# Fitting an antibody to a charged face of an MmcQ/YjbR protein

How does an antibody grip a surface crowded with charges? The site on this bacterial MmcQ/YjbR family DNA-binding protein sets a helix rich in lysine and arginine beside a strand rich in glutamate. Charged side chains offer salt bridges, but they also repel their own kind and are costly to pull out of water.

Target sequence: MPTSKQILNKLRRICLSYPDAEESETWGKPHFRVKNKIFCGFGEEEDGTPVIGFKLSMAHQKKVIARSGFWKAPYVGKHGWVSMDASKIKDWKKVEAFVDESFRLIAPKRTLAKLED

Starting antibody Fv: VH: QVQLQQSGGGLVQPGGSMKIFCAASGFNFKYARMDWVRQSPEKGLEWVAEIDRLSGKLETYYAESVKGRFTITRDDSKSRMSLQMNSLRAEDTGIYYCSGKYGFITYWGQGTTVTVSS VL: DIQLTQTPLSLPVSLGDQASISCRSSQSLDESDALTVLHWYLQKPGQSPKLLIYKASTRASGVPDRFSGSGSGTDFTLKISSVEAEDLGVYFCSQDLNNITFGGGTKLEIK

Co-folded model of the target and the binder:
């Protein structure tokens, strides 16, 4: 079972590979921001379960939260935010895809232009 | 421009102590994972210690060969990391590099030589 | 700790030759499509190591096309399609799945 250190390090590699991305903390929880807007977060539930948060389109959120290990984020869930149980991630390519969608929904057009070849 | 500038080092007798330093600029040091890696002819590149921010806390990790003798610390307000080395042994001799990881990018300092010899 | 074994330890070449360097891990570095944490560094004489390839196959910024990385699981390869004088030095693989570890190095040198 991966540790919180291992999970957060993998998430950092993914998130900080995006243009203008930065890590910050809000109330002790790591967040990844693009031009000061959060596109991905890492934290723990009260029982110690590691959790990754990201924003999806509303239609995609509906599909994803029907699956085991995903739920609508508290408070911000009406805006497409999803929480994911990170303790049992088997496929980090899916996490990469979720982060990519979140970044593209959040980042300004000038930043998104830096992704194009 | 990212720079990791190292200082300290030199000759010390077995059983002695030494502190080495790494000053960072050009990146968000507070959230970087910082490591010490040493190099010797006998062992090549060897990870020594790590200091990272994990869920709002600084956490430290040490190679078994240095645990209990070395202490890694960081001062985020000064963008500086240090390694206190106590009870030094001949096998601790080498070039000590600080390194910083931010995403997939790894930055390295220029290296500081530590020689433990009678 | 995850052990990385590099072969060969020394690789004499002529300029223009293809070079191939192997790194074998004692355990898998990419479990279940996990993010591969195998990296390659080049250390030239008198210099610190510099990142060459990360995630097994992605070239770092400024690294020429003649460098390519491949592999997964426990077996990884760095290839140089046509060796140039500036490529000489010691190559290290590293992994960052758990505690960082390094391979023993491969010295690329002129015959």
């Amino acid at each position: 079972m991966p540790t919180s250190k291992q999970i957060l390090n993998k998430l950092r590699r993914i998130c900080l590979s995006y243009p203008d991305a930065e890590e910050s903390e809000t109330w002790g929880k790591p967040h990844f921001r693009v031009k000061n807007k959060i596109f991905c977060g890492f934290g723990e539930e009260e029982d110690g379960t590691p959790v990754i948060g990201f924003k999806l389109s509303m239609a995609h959120q509906k599909k994803v939260i029907a699956r085991s290990g995903f739920w609508k984020a508290p408070y911000v869930g009406k805006h497409g935010w999803v929480s994911m149980d990170a303790s049992k991630i088997k496929d980090w390519k899916k996490v990469e895809a979720f982060v990519d969608e979140s970044f593209r929904l959040i980042a300004p057009k000038r930043t998104l232009a830096k992704l194009e070849d | 421009q990212v720079q990791l500038q190292q200082s300290g080092g030199g000759l010390v007798q077995p059983g002695g102590s030494m502190k080495i330093f790494c000053a960072a600029s050009g990146f968000n040091f507070k959230y970087a994972r910082m490591d010490w890696v040493r190099q010797s002819p006998e062992k090549g590149l060897e990870w020594v210690a790590e200091i990272d921010r994990l869920s709002g806390k600084l956490e430290t990790y040490y190679a078994e060969s240095v645990k209990g003798r070395f202490t890694i610390t960081r001062d985020d307000s000064k963008s500086r990391m240090s390694l206190q080395m106590n009870s030094l042994r001949a096998e601790d001799t080498g070039i000590y590099y600080c390194s910083g990881k931010y995403g997939f990018i790894t930055y390295w300092g220029q290296g500081t030589t530590v020689t433990v010899s009678s | 700790d995850i052990q990385l074994t590099q072969t060969p330890l020394s690789l004499p070449v002529s300029l223009g030759d293809q070079a191939s360097i192997s790194c074998r891990s004692s355990q898998s570095l990419d479990e279940s499509d996990a993010l591969t944490v195998l990296h390659w560094y080049l250390q030239k004489p008198g210099q610190s190591p510099k990142l060459l390839i990360y995630k097994a196959s992605t070239r770092a910024s400024g690294v020429p096309d003649r460098f390519s990385g491949s592999g997964s699981g426990t077996d990884f390869t760095l290839k140089i399609s046509s060796v140039e004088a500036e490529d000489l030095g010691v190559y290290f693989c590293s992994q960052d799945l758990n505690n960082i570890t390094f391979g023993g190095g491969t010295k690329l040198e002129i015959k």

Nothing here is measured: every structure is computed, and every outcome comes from comparing modelled interfaces. Each candidate is built on the parent sequence, the best design so far, and judged against it. Numbering runs sequentially along each chain.

## Light-chain D96S

Light-chain D96, in CDR-L3, forms a salt bridge and a backbone hydrogen bond with target R13. What happens with a neutral serine here?

Result: The substitution is predicted to diminish binding sharply, and no reliable pose emerges. Serine cannot balance arginine's charge, which suggests that the salt bridge anchors the complex.

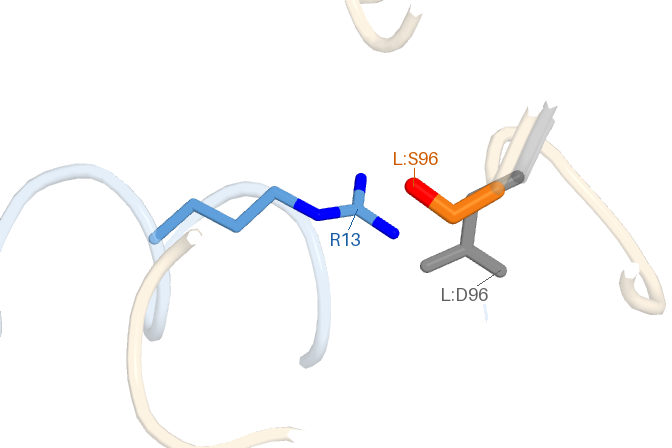
Light-chain D96S overlaid on the parent's pose beside target R13, with the old side chain gray, the new one orange and target residues blue. Each close-up shows one of several predicted models, with close polar atoms joined by dashes; the discussion ignores those that don't recur across predictions.

## Heavy-chain G103E

Heavy-chain G103, in CDR-H3, only grazes target R12, R13 and L16. How does a glutamate fare near those arginines?

Result: It is expected to hurt badly, leaving the antibody's placement uncertain. The charge looks suitable, so the likelier trouble is a lack of room or a loop that needs glycine's flexibility.

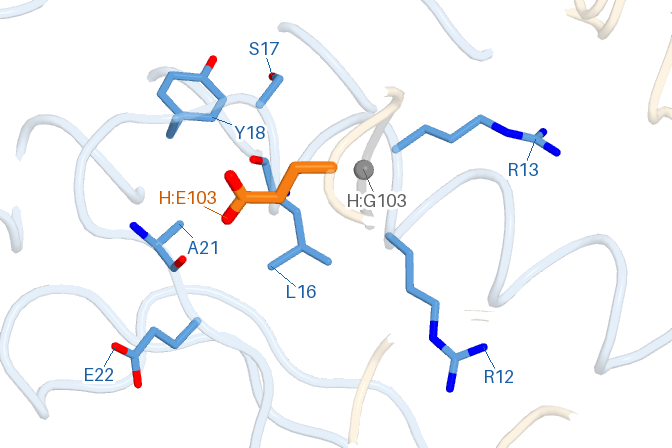
Heavy-chain G103E overlaid on the parent's pose, near target R12, R13 and L16.

## Heavy-chain K101R

Heavy-chain K101, also in CDR-H3, has no consistent contact with the target. Does exchanging it for arginine matter?

Result: The exchange is predicted to boost binding, and this candidate becomes the parent sequence. The arginine makes no lasting contact either. Elsewhere, heavy-chain D52 gains a salt bridge to target K5, while heavy-chain R33 settles against target N9 and nears the like charge of K5. The benefit may be indirect, through the seating of the loops.

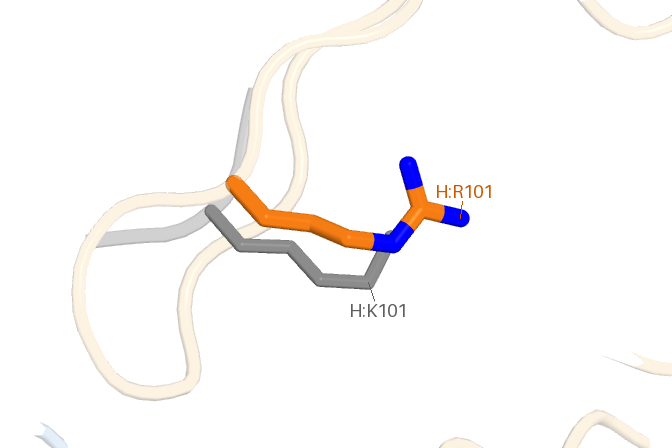
Heavy-chain K101R, with no target residue close enough to be drawn.

## Heavy-chain D52T + light-chain D30S

Heavy-chain D52, in CDR-H2, now makes salt bridges with target K5 and R12, whereas light-chain D30, in CDR-L1, has no regular partner. What follows when both become small and neutral?

Result: Together they are predicted to stabilize the complex, and both are carried forward. Heavy-chain T52 hydrogen-bonds to target R12, and light-chain S30 stays unengaged. Those salt bridges appear dispensable, perhaps because a hydroxyl is cheaper to bury than a carboxylate, but neither substitution can be credited alone.

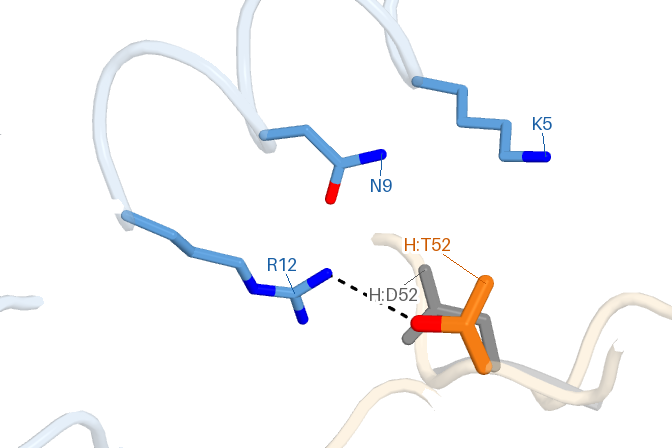
Heavy-chain D52T with target K5, N9 and R12.

## Heavy-chain F104L + light-chain E31Q

Heavy-chain F104 lightly brushes target R13 and S17. Light-chain E31, in CDR-L1, pairs with target K10 and rests against W92. What comes of trading the ring for leucine and the acid for an amide?

Result: The pair is predicted to be very harmful, and no dependable pose is found. Losing the salt bridge to target K10 could be responsible, as could losing an aromatic ring beside R13.

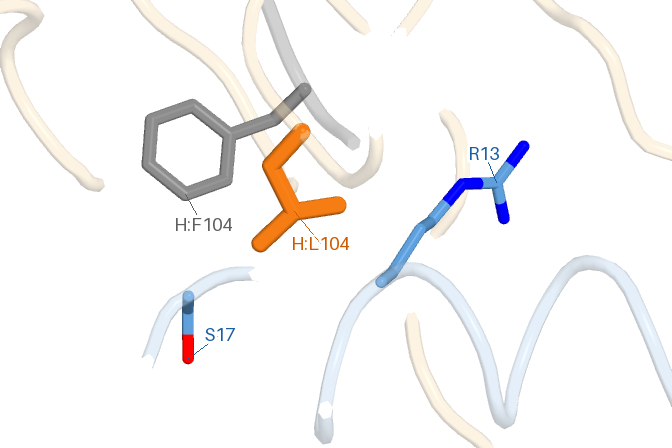
Heavy-chain F104L with target R13 and S17.

## Heavy-chain Y102R + light-chain E31G

Heavy-chain Y102 lies against target L16 and hydrogen-bonds to the backbone of E23. How does arginine do here, with glycine replacing light-chain E31, the partner of target K10 and W92?

Result: A steep drop in binding is predicted, with no trustworthy placement. Arginine is probably a poor cover for leucine, and glycine cannot make a salt bridge. Either might be enough.

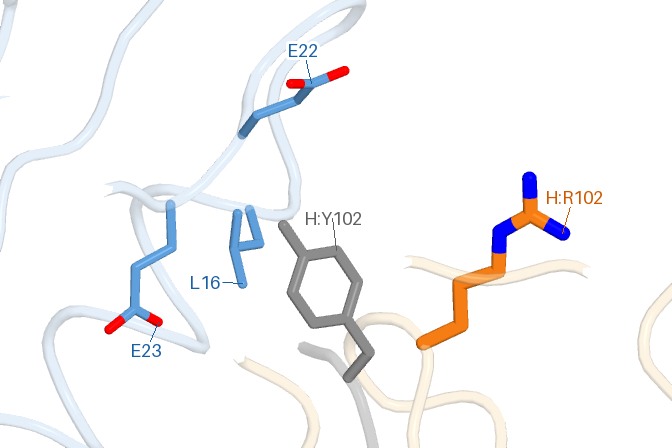
Heavy-chain Y102R overlaid on the parent's pose, with target L16, E22 and E23.

## Heavy-chain L54P + G103R

Heavy-chain L54, in CDR-H2, nestles against target K5 and L8, while heavy-chain G103 just reaches target R12 and L16. What do proline and arginine do in their places?

Result: They are predicted to destabilize the complex severely, and no clear pose remains. Proline may distort its loop. Heavy-chain position 103 has also now fared badly with either charge, consistent with a tight space, although this pair cannot isolate that cause.

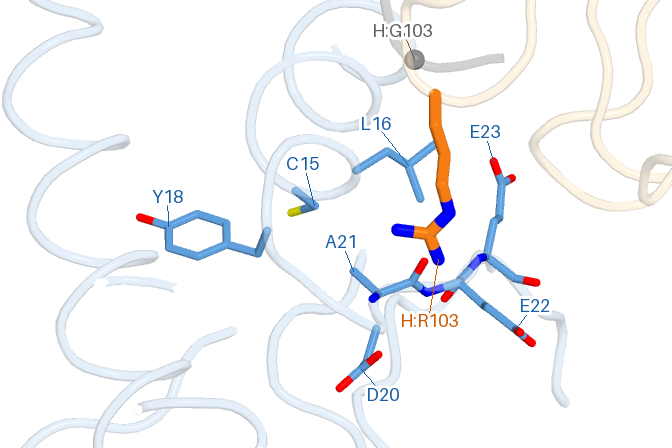
Heavy-chain G103R overlaid on the parent's pose, near target L16, A21, E22 and E23.

## Heavy-chain R53Y

Heavy-chain R53, in CDR-H2, lies along target E25 and forms a salt bridge with it, while making a backbone hydrogen bond to target R12. How does tyrosine compare?

Result: Tyrosine is expected to hurt. It keeps the bond to target R12, and both packs against and hydrogen-bonds to E25, which gains a salt bridge from heavy-chain K30. These contacts apparently fall short of arginine's charged grip.

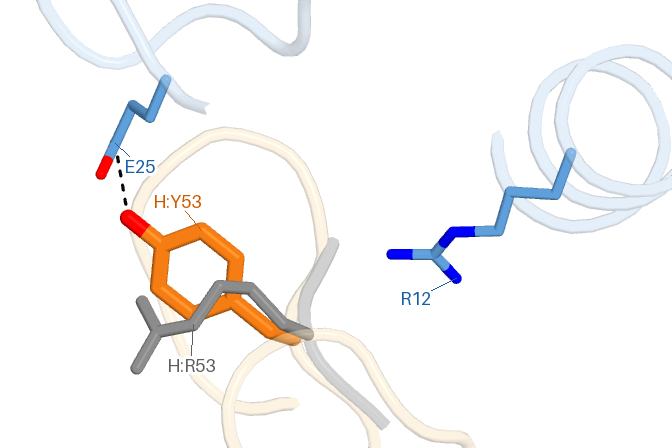
Heavy-chain R53Y with target R12 and E25.

## Heavy-chain R53K

Lysine has the same charge as heavy-chain R53. How does it behave between that arginine's partners, target R12 and E25?

Result: Binding is predicted to diminish greatly. The salt bridge to target E25 survives, but the packing and the bond to R12 disappear. Since tyrosine keeps those and loses less, a broad, flat side chain seems to matter more here than charge alone. Arginine supplies both.

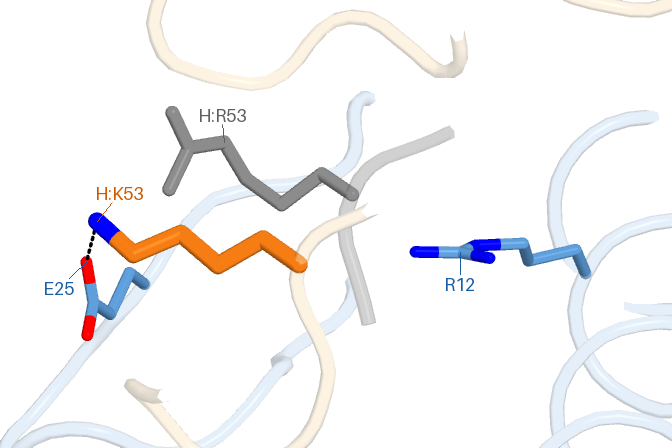
Heavy-chain R53K with target R12 and E25.

## Light-chain S32A + D96Y

Light-chain S32 touches target K93 and hydrogen-bonds to target E96, and light-chain D96 holds target R13. What is the effect of alanine and tyrosine at these positions?

Result: This candidate is expected to hurt substantially and yields no credible pose. Alanine lacks serine's hydroxyl, and tyrosine lacks aspartate's charge. The outcome echoes light-chain D96S, so it says little about light-chain S32 itself.

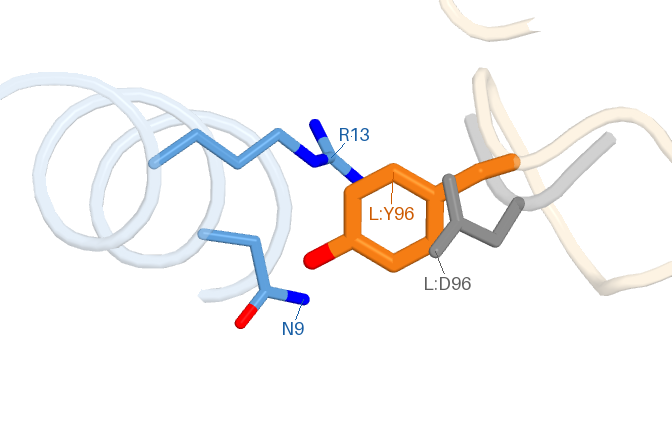
Light-chain D96Y overlaid on the parent's pose, with target N9 and R13.

## Heavy-chain N28H + T52W

Heavy-chain N28, in CDR-H1, skims target E23, and heavy-chain T52 hydrogen-bonds to target R12. What happens when both become rings?

Result: The combination is predicted to be harmful. The histidine meets target E22 and the tryptophan spreads over K5, N9 and R12, but heavy-chain R53 loses its packing and salt bridge with target E25. The added bulk may displace a more valuable contact than any it creates.

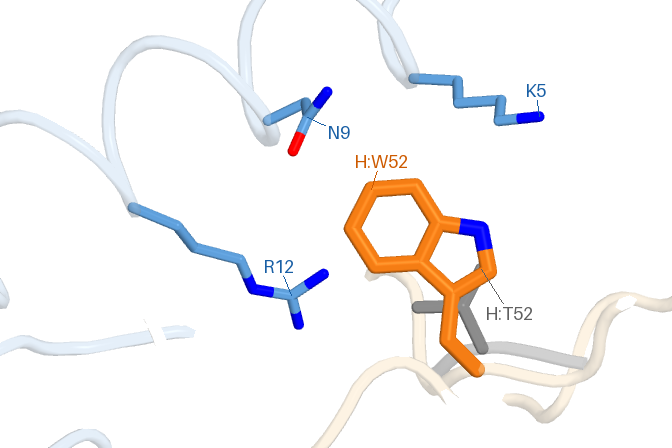
Heavy-chain T52W with target K5, N9 and R12.

## Heavy-chain E50D

Heavy-chain E50, in CDR-H2, forms a salt bridge with target K5. Does a side chain one carbon shorter make a difference?

Result: The shorter acid is predicted to destabilize the complex markedly. Aspartate has no stable target contact, and the pose shifts, taking heavy-chain R33 away from target R13. Glutamate's reach seems necessary to hold the lysine.

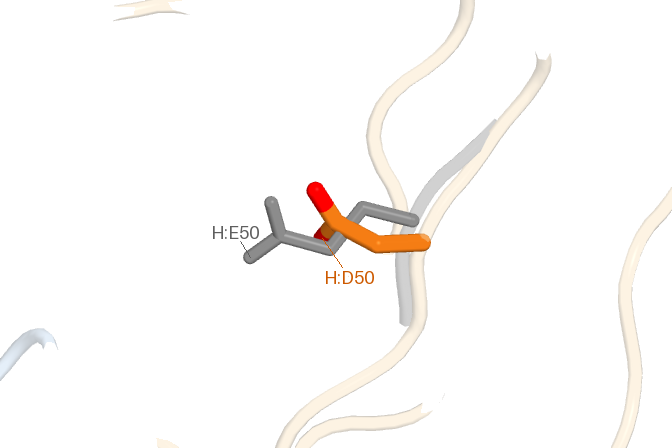
Heavy-chain E50D, with the parent laid onto the new pose and no target residue close enough to be drawn.

## Heavy-chain R33Q

Heavy-chain R33, in CDR-H1, leans on target N9 and sits near the positive charges of K5 and R13. How does a neutral glutamine fare?

Result: Glutamine is expected to help, and it joins the parent sequence. It makes only faint contact with target N9, so the gain probably comes from relieving repulsion.

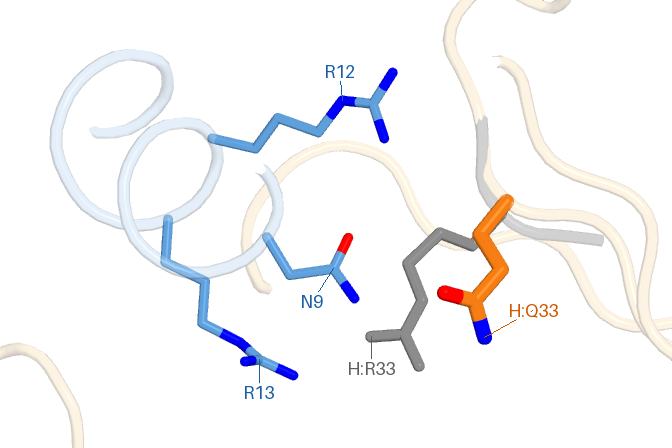
Heavy-chain R33Q with target N9, R12 and R13.

## Heavy-chain S55L + light-chain L35E

Heavy-chain S55, in CDR-H2, sits against target P30. Light-chain L35, in CDR-L1, is tucked among target K10, R13, I14 and W92. What do leucine and glutamate, respectively, bring?

Result: They are predicted to diminish binding heavily. The new leucine reaches target F42 and E44, but the glutamate retains only a glancing contact with K10. Hydrogen bonds rearrange elsewhere, and heavy-chain F104 comes off target R13. Putting an acid into a hydrophobic niche is a plausible cause, though the two substitutions are not separated.

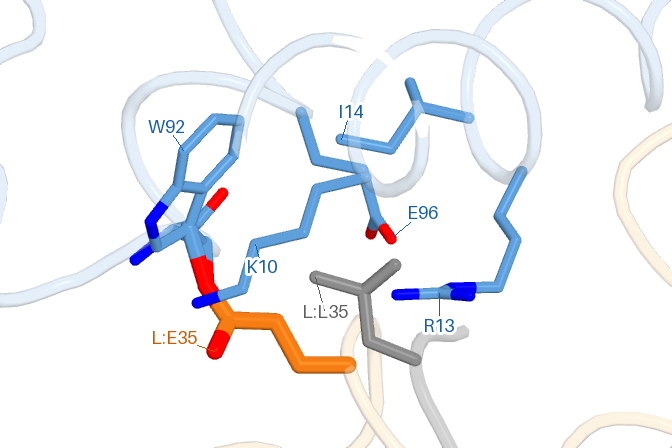
Light-chain L35E with target K10, R13, I14 and W92.

## Light-chain E31D

Light-chain E31 makes a salt bridge with target K10 and contacts W92. What does shortening this acid do?

Result: The substitution is predicted to be harmless but no better, so the parent sequence keeps glutamate. Aspartate preserves both contacts, suggesting that length matters less here than at heavy-chain E50.

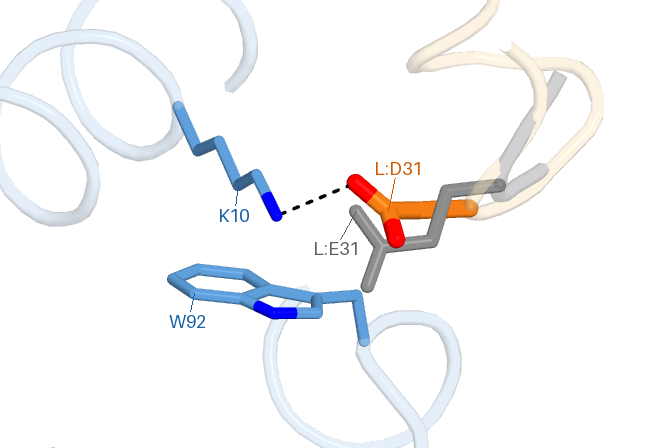
Light-chain E31D with target K10 and W92.

## Heavy-chain S55D

Heavy-chain S55 rests on target P30. How does aspartate do in its place?

Result: The acid is expected to hurt. It ends up near target E44, and repulsion between the two carboxylates is the likely cost.

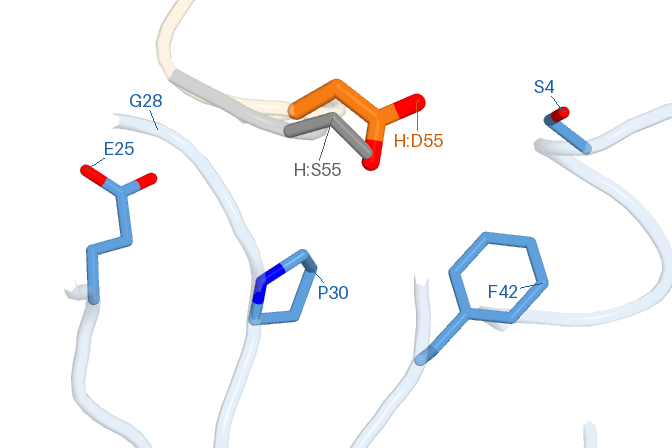
Heavy-chain S55D with target E25, G28, P30 and F42.

## Heavy-chain S55W + R101P

Heavy-chain S55 contacts target P30, and heavy-chain R101 now lies near the like charge of target R13. What happens with tryptophan and proline, respectively?

Result: Strong destabilization of the complex is predicted. Tryptophan covers a broad patch including target K29, P30 and F42, while proline has no persistent contact. Heavy-chain T52 gains a hydrogen bond to target R12, but heavy-chain Y31 loses its bond to the backbone of target E25, and heavy-chain R53 lets go of E25. The bulky ring may pry that region loose, or proline may reshape CDR-H3.

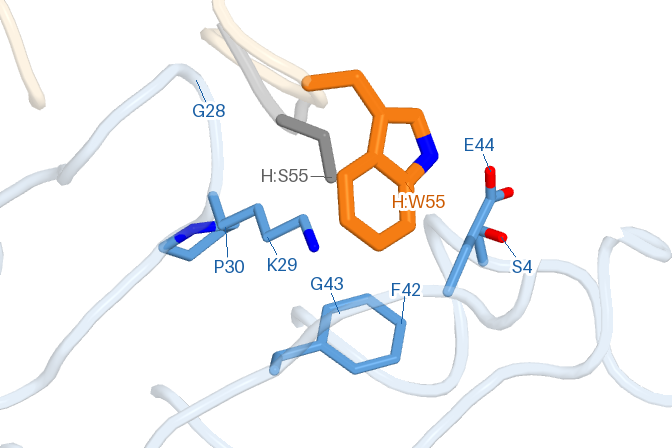
Heavy-chain S55W with target K29, P30, F42 and E44.

## The resulting design

The best design carries heavy-chain R33Q + D52T + K101R and light-chain D30S. It is predicted to bind far better than the starting antibody, and its interface is modelled with confidence.

Final sequence: VH: QVQLQQSGGGLVQPGGSMKIFCAASGFNFKYAQMDWVRQSPEKGLEWVAEITRLSGKLETYYAESVKGRFTITRDDSKSRMSLQMNSLRAEDTGIYYCSGRYGFITYWGQGTTVTVSS VL: DIQLTQTPLSLPVSLGDQASISCRSSQSLSESDALTVLHWYLQKPGQSPKLLIYKASTRASGVPDRFSGSGSGTDFTLKISSVEAEDLGVYFCSQDLNNITFGGGTKLEIK

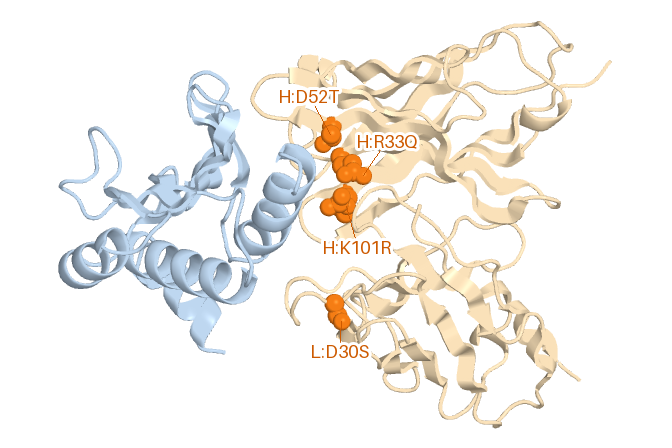
The whole final complex, with the target pale blue, the antibody pale orange and the side chains that differ from the start as orange spheres.

## What this target wants from a binder

The predictions favor well-placed acids facing the basic helix: light-chain D96 for target R13, and a full-length glutamate at heavy-chain position 50 for target K5. Either acid serves at light-chain position 31, opposite target K10. On the acidic strand, target E25 is best met by heavy-chain R53, which combines charge with flat packing and has heavy-chain Y31 alongside.

Around these pairs, the favored design keeps light-chain L35 against target I14 and W92, heavy-chain Y102 on target L16, and heavy-chain F104 on target R13, although these were only changed alongside other residues. The heavy chain does best with neutral glutamine at 33, small side chains at 52 and 55, arginine at 101 and glycine at 103.

The predictions discourage a positive charge between target K5 and R13, an acid near target E44, and bulk that gains surface at the expense of the hold on target E25.